# Designing a minibinder against a Bacteroidota RNA-binding protein

The target is an RNA-binding protein from Bacteroidota, or possibly a single domain of one.

Target sequence: MRLMVSSLPADFDKYALQRLFSPFGWVSFAKVYYDPITMRSTRKGLVEMEDPAQARAAMEALQGRMLGQNPLKIKEAKEKQ

The site lies across a set of strands and their neighbouring loops. The strands present hydrophobic and aromatic side chains, including Met4, Tyr33 and Leu46, among basic ones such as Lys31, Lys44 and Lys75. One loop contributes Pro36 and Ile37, and the C-terminal tail, from Ala77 to Gln81, forms another part of the site.

The starting design is an 88-residue helical minibinder: MDKVLNELLEAVENSQDMEELREILREGFLSIIDEYREEHGGYSAFAVVLLLIERLYELAEEYPEKRKGYAIQILFAFEFWDELPANN

Backbone model:
Amino acid sequence: MRLMVSSLPADFDKYALQRLFSPFGWVSFAKVYYDPITMRSTRKGLVEMEDPAQARAAMEALQGRMLGQNPLKIKEAKEKQ
Amino acid sequence: MDKVLNELLEAVENSQDMEELREILREGFLSIIDEYREEHGGYSAFAVVLLLIERLYELAEEYPEKRKGYAIQILFAFEFWDELPANN
Repeated sequence: MRLMVSSLPADFDKYALQRLFSPFGWVSFAKVYYDPITMRSTRKGLVEMEDPAQARAAMEALQGRMLGQNPLKIKEAKEKQ
Repeated sequence: MDKVLNELLEAVENSQDMEELREILREGFLSIIDEYREEHGGYSAFAVVLLLIERLYELAEEYPEKRKGYAIQILFAFEFWDELPANN
């Protein structure tokens, strides 16, 4: 199950993102999107978790969490309906 | 998808009005979503926008001379992704 995570702190990298989700279960990958010109973080990341139930638990627990000055936003990036 | 993304690149390069450009990109992204979901079935709008974002990153790396235009599309695609309803 893939989750799009928005409003990440500007200094959040893939390792920080993976550590944020790892307490909830196995993280297959984590990535942060960077602007191709400036190389600054877009503050958006993608997380994939093997177990959808663990991914939903992570989403519910982390939704709105204040890691910086902005609340974390998490949406499921559904692959198929 | 590549055909529409290349057409949008021309709009990015030729546009002098950011509001007009935003509408052109929005229409192009909607066209990609509709066509992709019709051809492949079962994909959400979120999934298709993520695919087009990933493709834009690939194009930006593959064509360095066009990287600025693709990067602009990436930024608008993330904005468009944020505006999609949660149950789409």

It meets the target mainly through helices 3 and 4, while the loop before helix 3 runs along the target's tail. All structures and binding effects described here are model predictions, not experimental findings. Each variant is built on the current lead, initially this starting design, and compared with it.

## The Pro36 loop and the strand face

The R67L change is predicted to hurt binding severely. In the starting design, Arg67 on binder helix 4 lies against the target's Pro36 and Ile37. With leucine there, no reliable model of the complex emerges. Leucine looks like a natural partner for two nonpolar residues, but it is shorter, branched and uncharged. Arginine may be able to lay its long stem along the loop while keeping its tip in water.

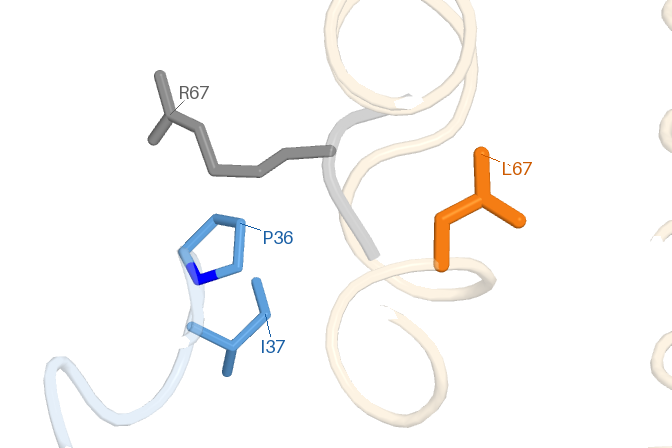
R67L beside target Pro36 and Ile37, with the variant laid onto the earlier design's pose, the old side chain gray, the new one orange and target residues blue. Only one of the repeated predictions is pictured each time, with dashes for its possible hydrogen bonds; the discussion ignores those that don't recur across predictions.

In silico, the E54K variant's affinity falls far below that of the current lead. Glu54, on binder helix 3, forms a salt bridge with the target's Lys31, and both hydrogen-bonds to and rests against its Tyr33. The lysine variant has no dependable bound arrangement. The likely cause is that an attractive ion pair has given way to positive charges facing each other.

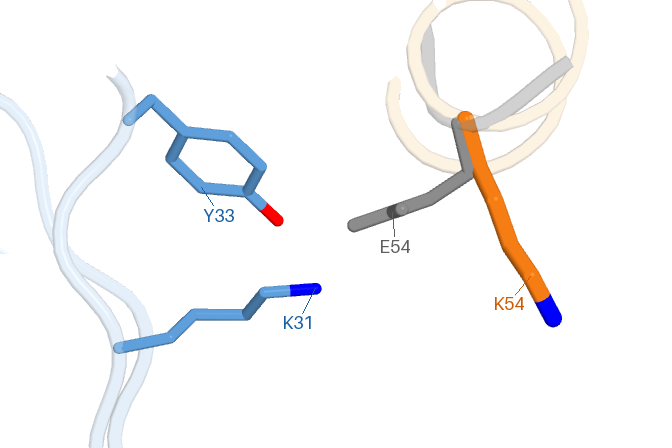
E54K with target Lys31 and Tyr33, the variant laid onto the earlier design's pose.

One would expect the L50A variant to bind the target much more weakly than the current lead. Binder Leu50 sits a helical turn from Glu54 and presses against the target's Leu46. Alanine loses that contact and only grazes target Met4. Shortening the side chain probably leaves a hollow where nonpolar surfaces used to meet.

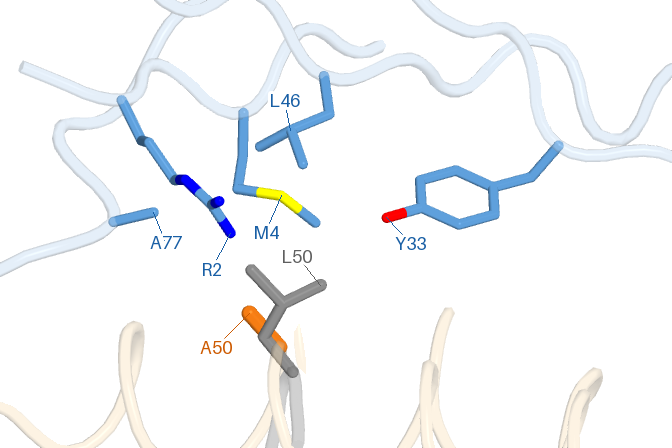
L50A among target Arg2, Met4, Tyr33, Leu46 and Ala77.

## The binder's C-terminus

Predicted binding strength for the N88H variant seems level with the current lead. Asn88, the binder's last residue, only brushes the target's Gln81, whereas histidine makes a backbone hydrogen bond to it. Chain ends tend to be mobile and well hydrated, so a bond between them may be worth little. Asparagine stays.

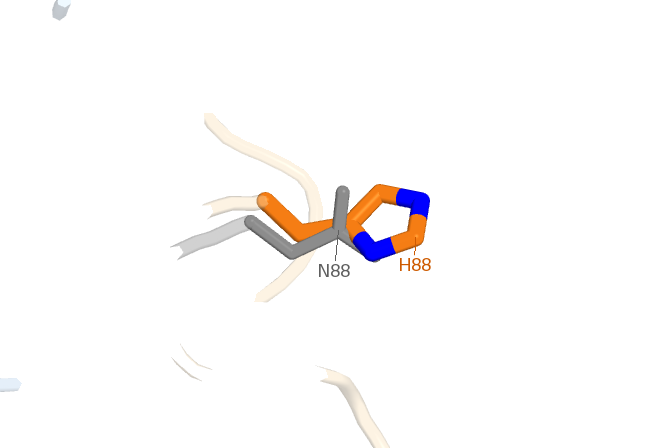
N88H, with no target residue near enough to be drawn.

## Opposite Lys31 and Tyr33

The E54R change is predicted to weaken binding drastically. The binder gives up the glutamate's bonds to target Lys31 and Tyr33, and the complex can no longer be modelled with confidence. Arginine can stack on aromatic rings, but any such benefit is presumably outweighed by bringing a positive charge up to Lys31.

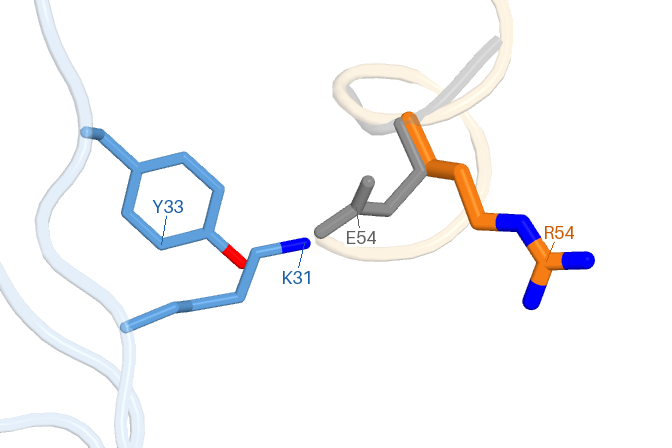
E54R next to target Lys31 and Tyr33, the variant laid onto the earlier design's pose.

The E54I variant's computed affinity declines steeply relative to the current lead. Again, no trustworthy pose replaces the one that Glu54 made with target Lys31 and Tyr33. Isoleucine is uncharged, so repulsion cannot be the whole story at this position. The glutamate's polar interactions appear valuable in themselves, and a hydrocarbon side chain cannot supply them.

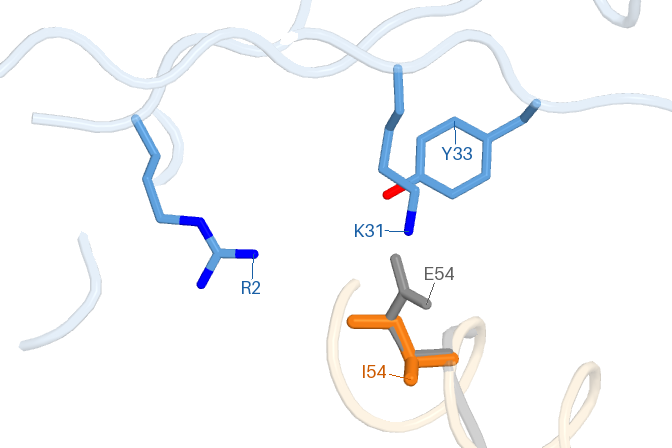
E54I with target Arg2, Lys31 and Tyr33, the variant laid onto the earlier design's pose.

## Around Lys75

One would expect the F46D variant to bind the target more tightly than the current lead. Phe46, early in binder helix 3, leans on the target's Lys75. Aspartate keeps that contact, adds a salt bridge to the same lysine and also touches target Met4. A small acid plausibly suits this basic surroundings better than a bulky ring.

The rest of the interface adjusts too. Binder Ser44 gains a backbone-to-backbone hydrogen bond with target Lys78, and binder Ala47 and Ala71 pick up contacts with target Ala77 and Ile37, respectively. Binder Asp82 loses its backbone hydrogen bond to Lys75. The gain may therefore reflect the overall seating as well as the new ion pair. F46D is carried forward as the current lead.

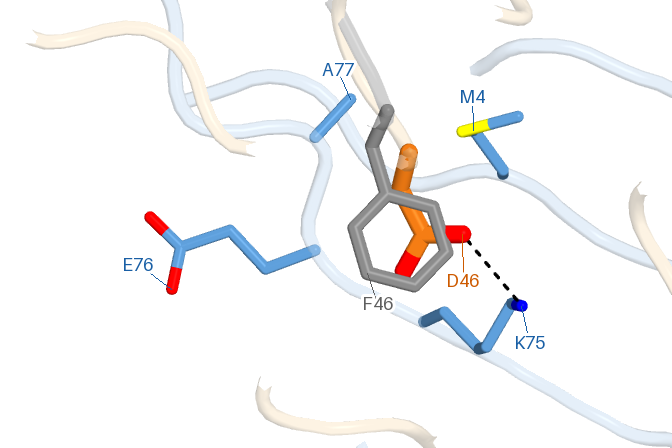
F46D with target Met4, Lys75, Glu76 and Ala77.

## Back to the Pro36 loop and Leu46

On the F46D background, modelled binding strength for the R67L variant is far lower than for the current lead. Leucine keeps no stable contact with the target where arginine lay on Pro36 and Ile37, and the binder shifts its position. Contacts along the target's tail go as well: binder Tyr43 leaves Lys80, Ser44 loses its backbone pairing with Lys78, and Ala47 leaves Ala77. This suggests that Arg67 helps set the placement of the whole binder.

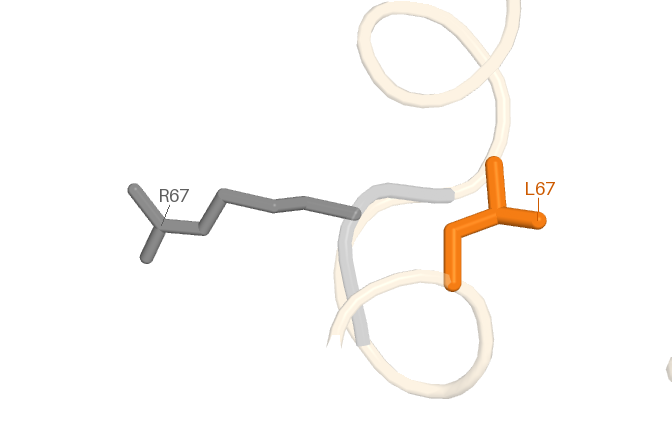
R67L, with the old binder laid onto the new pose and no target residue close enough to be drawn.

The L50N change is predicted to hurt binding. Asparagine at this binder position preserves leucine's contact with target Leu46, also reaches Met4 and hydrogen-bonds to Tyr33, so the added contacts do not account for the result. An amide probably pays a price for shedding water beside these nonpolar residues. The predicted loss is milder than alanine's was on the starting design, which fits a position that needs both volume and hydrophobicity.

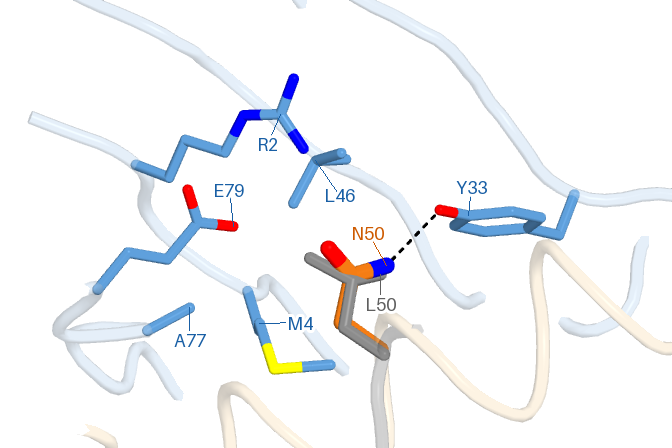
L50N surrounded by target Arg2, Met4, Tyr33, Leu46, Ala77 and Glu79.

In silico, the R67V variant's affinity drops far below that of the current lead. Without the arginine that covered target Pro36 and Ile37, the binder finds no convincing placement. Valine is shorter still than leucine and less favourable in a helix. Together, these substitutions suggest that hydrophobicity is no replacement for arginine's reach or charge.

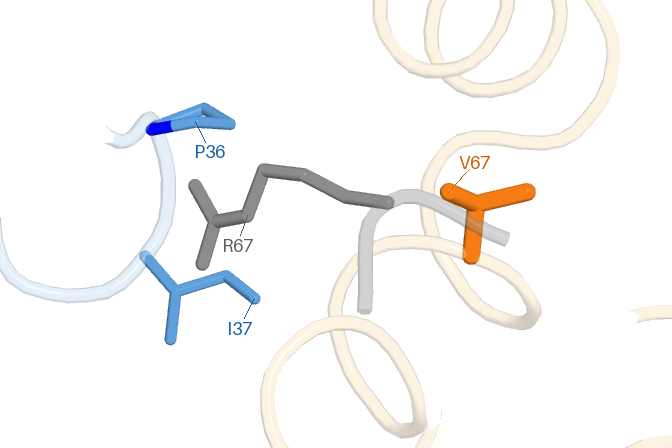
R67V beside target Pro36 and Ile37.

## Either side of Lys75

One would expect the D46E variant to bind about as tightly as the current lead. The longer acid gives up aspartate's salt bridge with target Lys75 and its packing on Met4 and Lys75, and only just reaches Lys78. The contacts that binder Ser44, Ala47 and Ala71 gained with F46D also disappear. In exchange, binder Arg37 hydrogen-bonds to target Gln81, Ala60 meets Pro36, and Trp81 meets Ala77.

The particular salt bridge thus appears dispensable. Either the new contacts compensate, or what counts is having a negative charge near this basic surface. The current lead keeps Asp46.

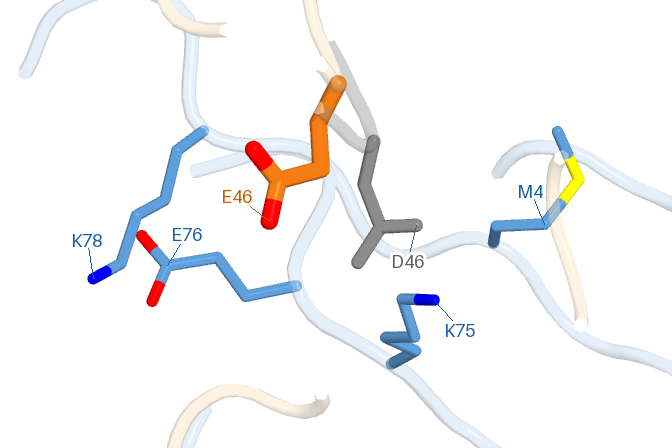
D46E with target Met4, Lys75, Glu76 and Lys78.

Predicted binding strength for the W81E variant is much lower than for the current lead. Trp81, on binder helix 4, packs against the target's Met4, Lys44 and Lys75, and makes a backbone hydrogen bond with Lys75. With glutamate, the bound structure becomes too uncertain to interpret. An acid might seem well suited to these lysines, but their long stems and the methionine offer a largely nonpolar surface, which the broad indole probably covers far better.

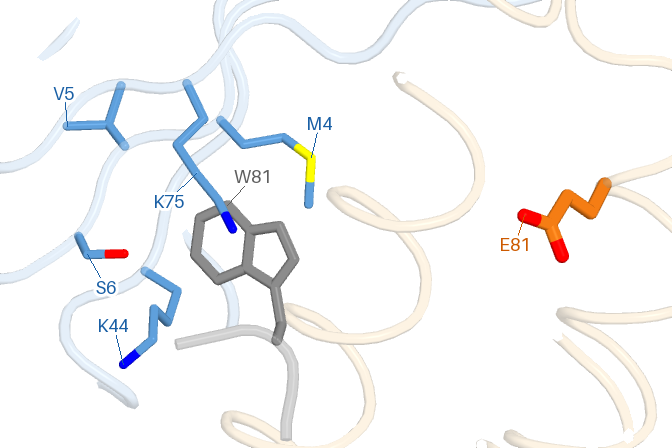
W81E with target Met4, Val5, Ser6, Lys44 and Lys75, the variant laid onto the earlier design's pose.

## Within helix 3

The L52I change is predicted to help binding. Neither leucine nor isoleucine at this binder position makes a lasting contact with the target, but the adjacent Ile53 now packs against target Tyr33. The effect is presumably indirect: a side chain that branches closer to the backbone may alter how helix 3 sits in the binder and bring its neighbour to the ring. The contacts alone do not establish that mechanism. L52I is kept, making F46D/L52I the current lead.

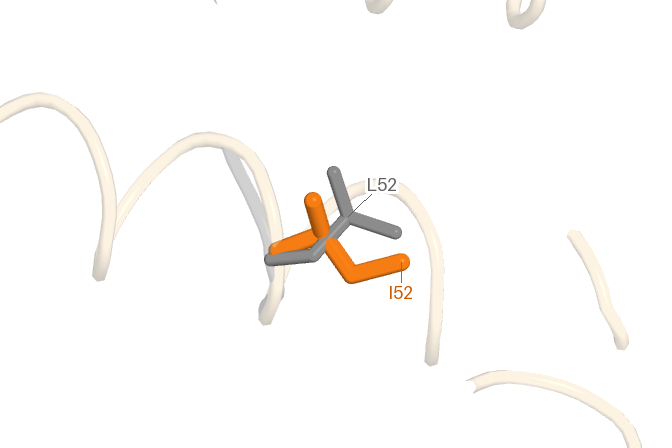
L52I, with no target residue within drawing range.

## Along helix 4

With F46D/L52I in place, the R67L variant's computed affinity falls sharply relative to the current lead. Binder Arg67 still lies on target Pro36 and Ile37 in that design, and replacing it leaves no credible pose. The changes in helix 3 do not appear to have eased the dependence on this arginine.

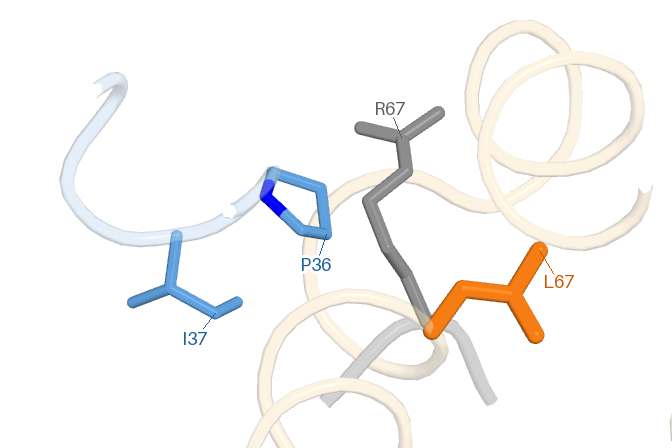
R67L near target Pro36 and Ile37.

One would expect the F78Q variant to bind more weakly than the current lead. Binder Phe78 nestles against the target's Tyr33, Thr42 and Lys44. Glutamine holds on to Thr42 and Lys44 and adds a hydrogen bond to the threonine, but loses Tyr33. That bond seems a poor exchange for packing between aromatic rings.

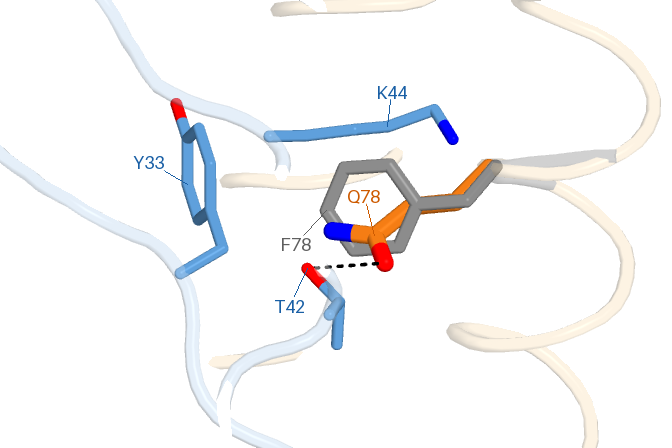
F78Q with target Tyr33, Thr42 and Lys44.

## The loop before helix 3

Modelled binding strength for the G41P variant seems on a par with the current lead. Binder Gly41 makes only a glancing contact with target Glu79, and proline makes no consistent one. Proline greatly restricts the backbone, so this peripheral position apparently has little need of glycine's flexibility. The change is not carried forward.

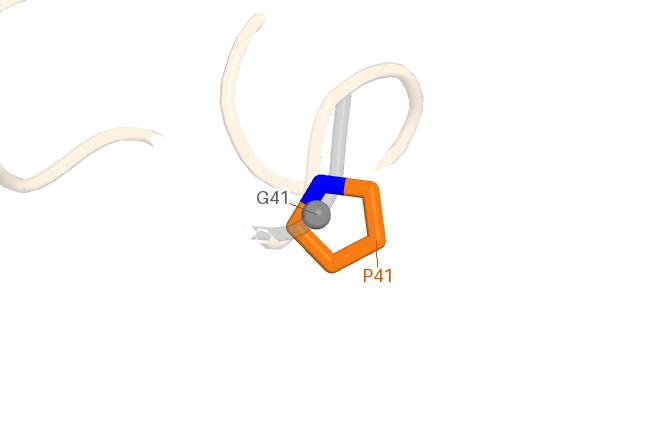
G41P, with no target residue close enough to appear.

## Lys31 and Tyr33 revisited

The E54N change is predicted to weaken binding. Asparagine retains the binder's hydrogen bond to target Tyr33, but loses glutamate's packing on that ring and its salt bridge with Lys31. The predicted loss is smaller than those for lysine, arginine and isoleucine, although those were made on the starting design. A neutral amide seems to do part of glutamate's job, with the rest requiring its charge, its length or both.

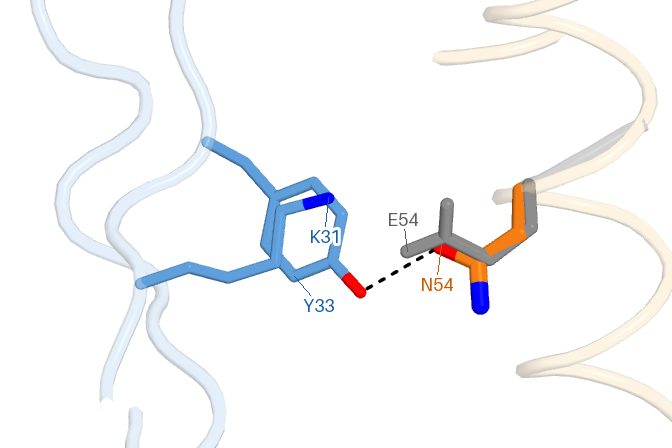
E54N with target Lys31 and Tyr33.

## What the target asks of a binder

The best design overall is F46D/L52I. It has a confidently modelled interface and is predicted to bind much more strongly than the starting design.

Final sequence: MDKVLNELLEAVENSQDMEELREILREGFLSIIDEYREEHGGYSADAVVLLIIERLYELAEEYPEKRKGYAIQILFAFEFWDELPANN

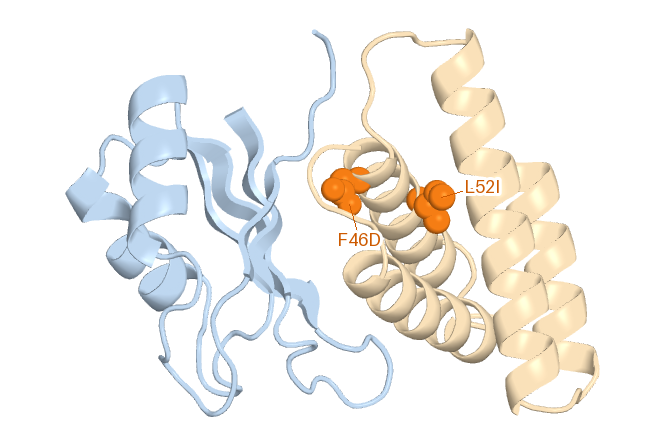
The whole final complex, with the target pale blue, the binder pale orange and the side chains that differ from the start shown as orange spheres.

The predictions favor a hydrophobic and aromatic centre laid across the target's strands. Binder Leu50 covers target Leu46, Phe78 sits against Tyr33, Thr42 and Lys44, and Trp81 spans Met4, Tyr33 and Lys44, with hydrogen bonds to Ser6 and Lys75. Isoleucine at binder position 52 seems to help from behind, by bringing Ile53 to Tyr33.

Around that centre, they favor acids facing the target's lysines. Binder position 54 prefers glutamate, which engages both Lys31 and Tyr33, while position 46, near Lys75, accepts aspartate or glutamate. At the Pro36 and Ile37 loop, arginine at position 67 is preferred to either aliphatic residue tried. Binder Tyr57 on Tyr33, Asp82 paired with Lys44, and the loop's backbone bonds to the target's tail complete the modelled interface, though they were not tested directly. Peripheral positions 41 and 88 tolerate the changes tried.

The predictions argue against a positive or purely nonpolar side chain at position 54, leucine or valine at 67, and smaller or more polar replacements at 50, 78 and 81. At positions 50 and 78, even a new hydrogen bond is not expected to repay the loss of a well-fitted hydrophobic side chain.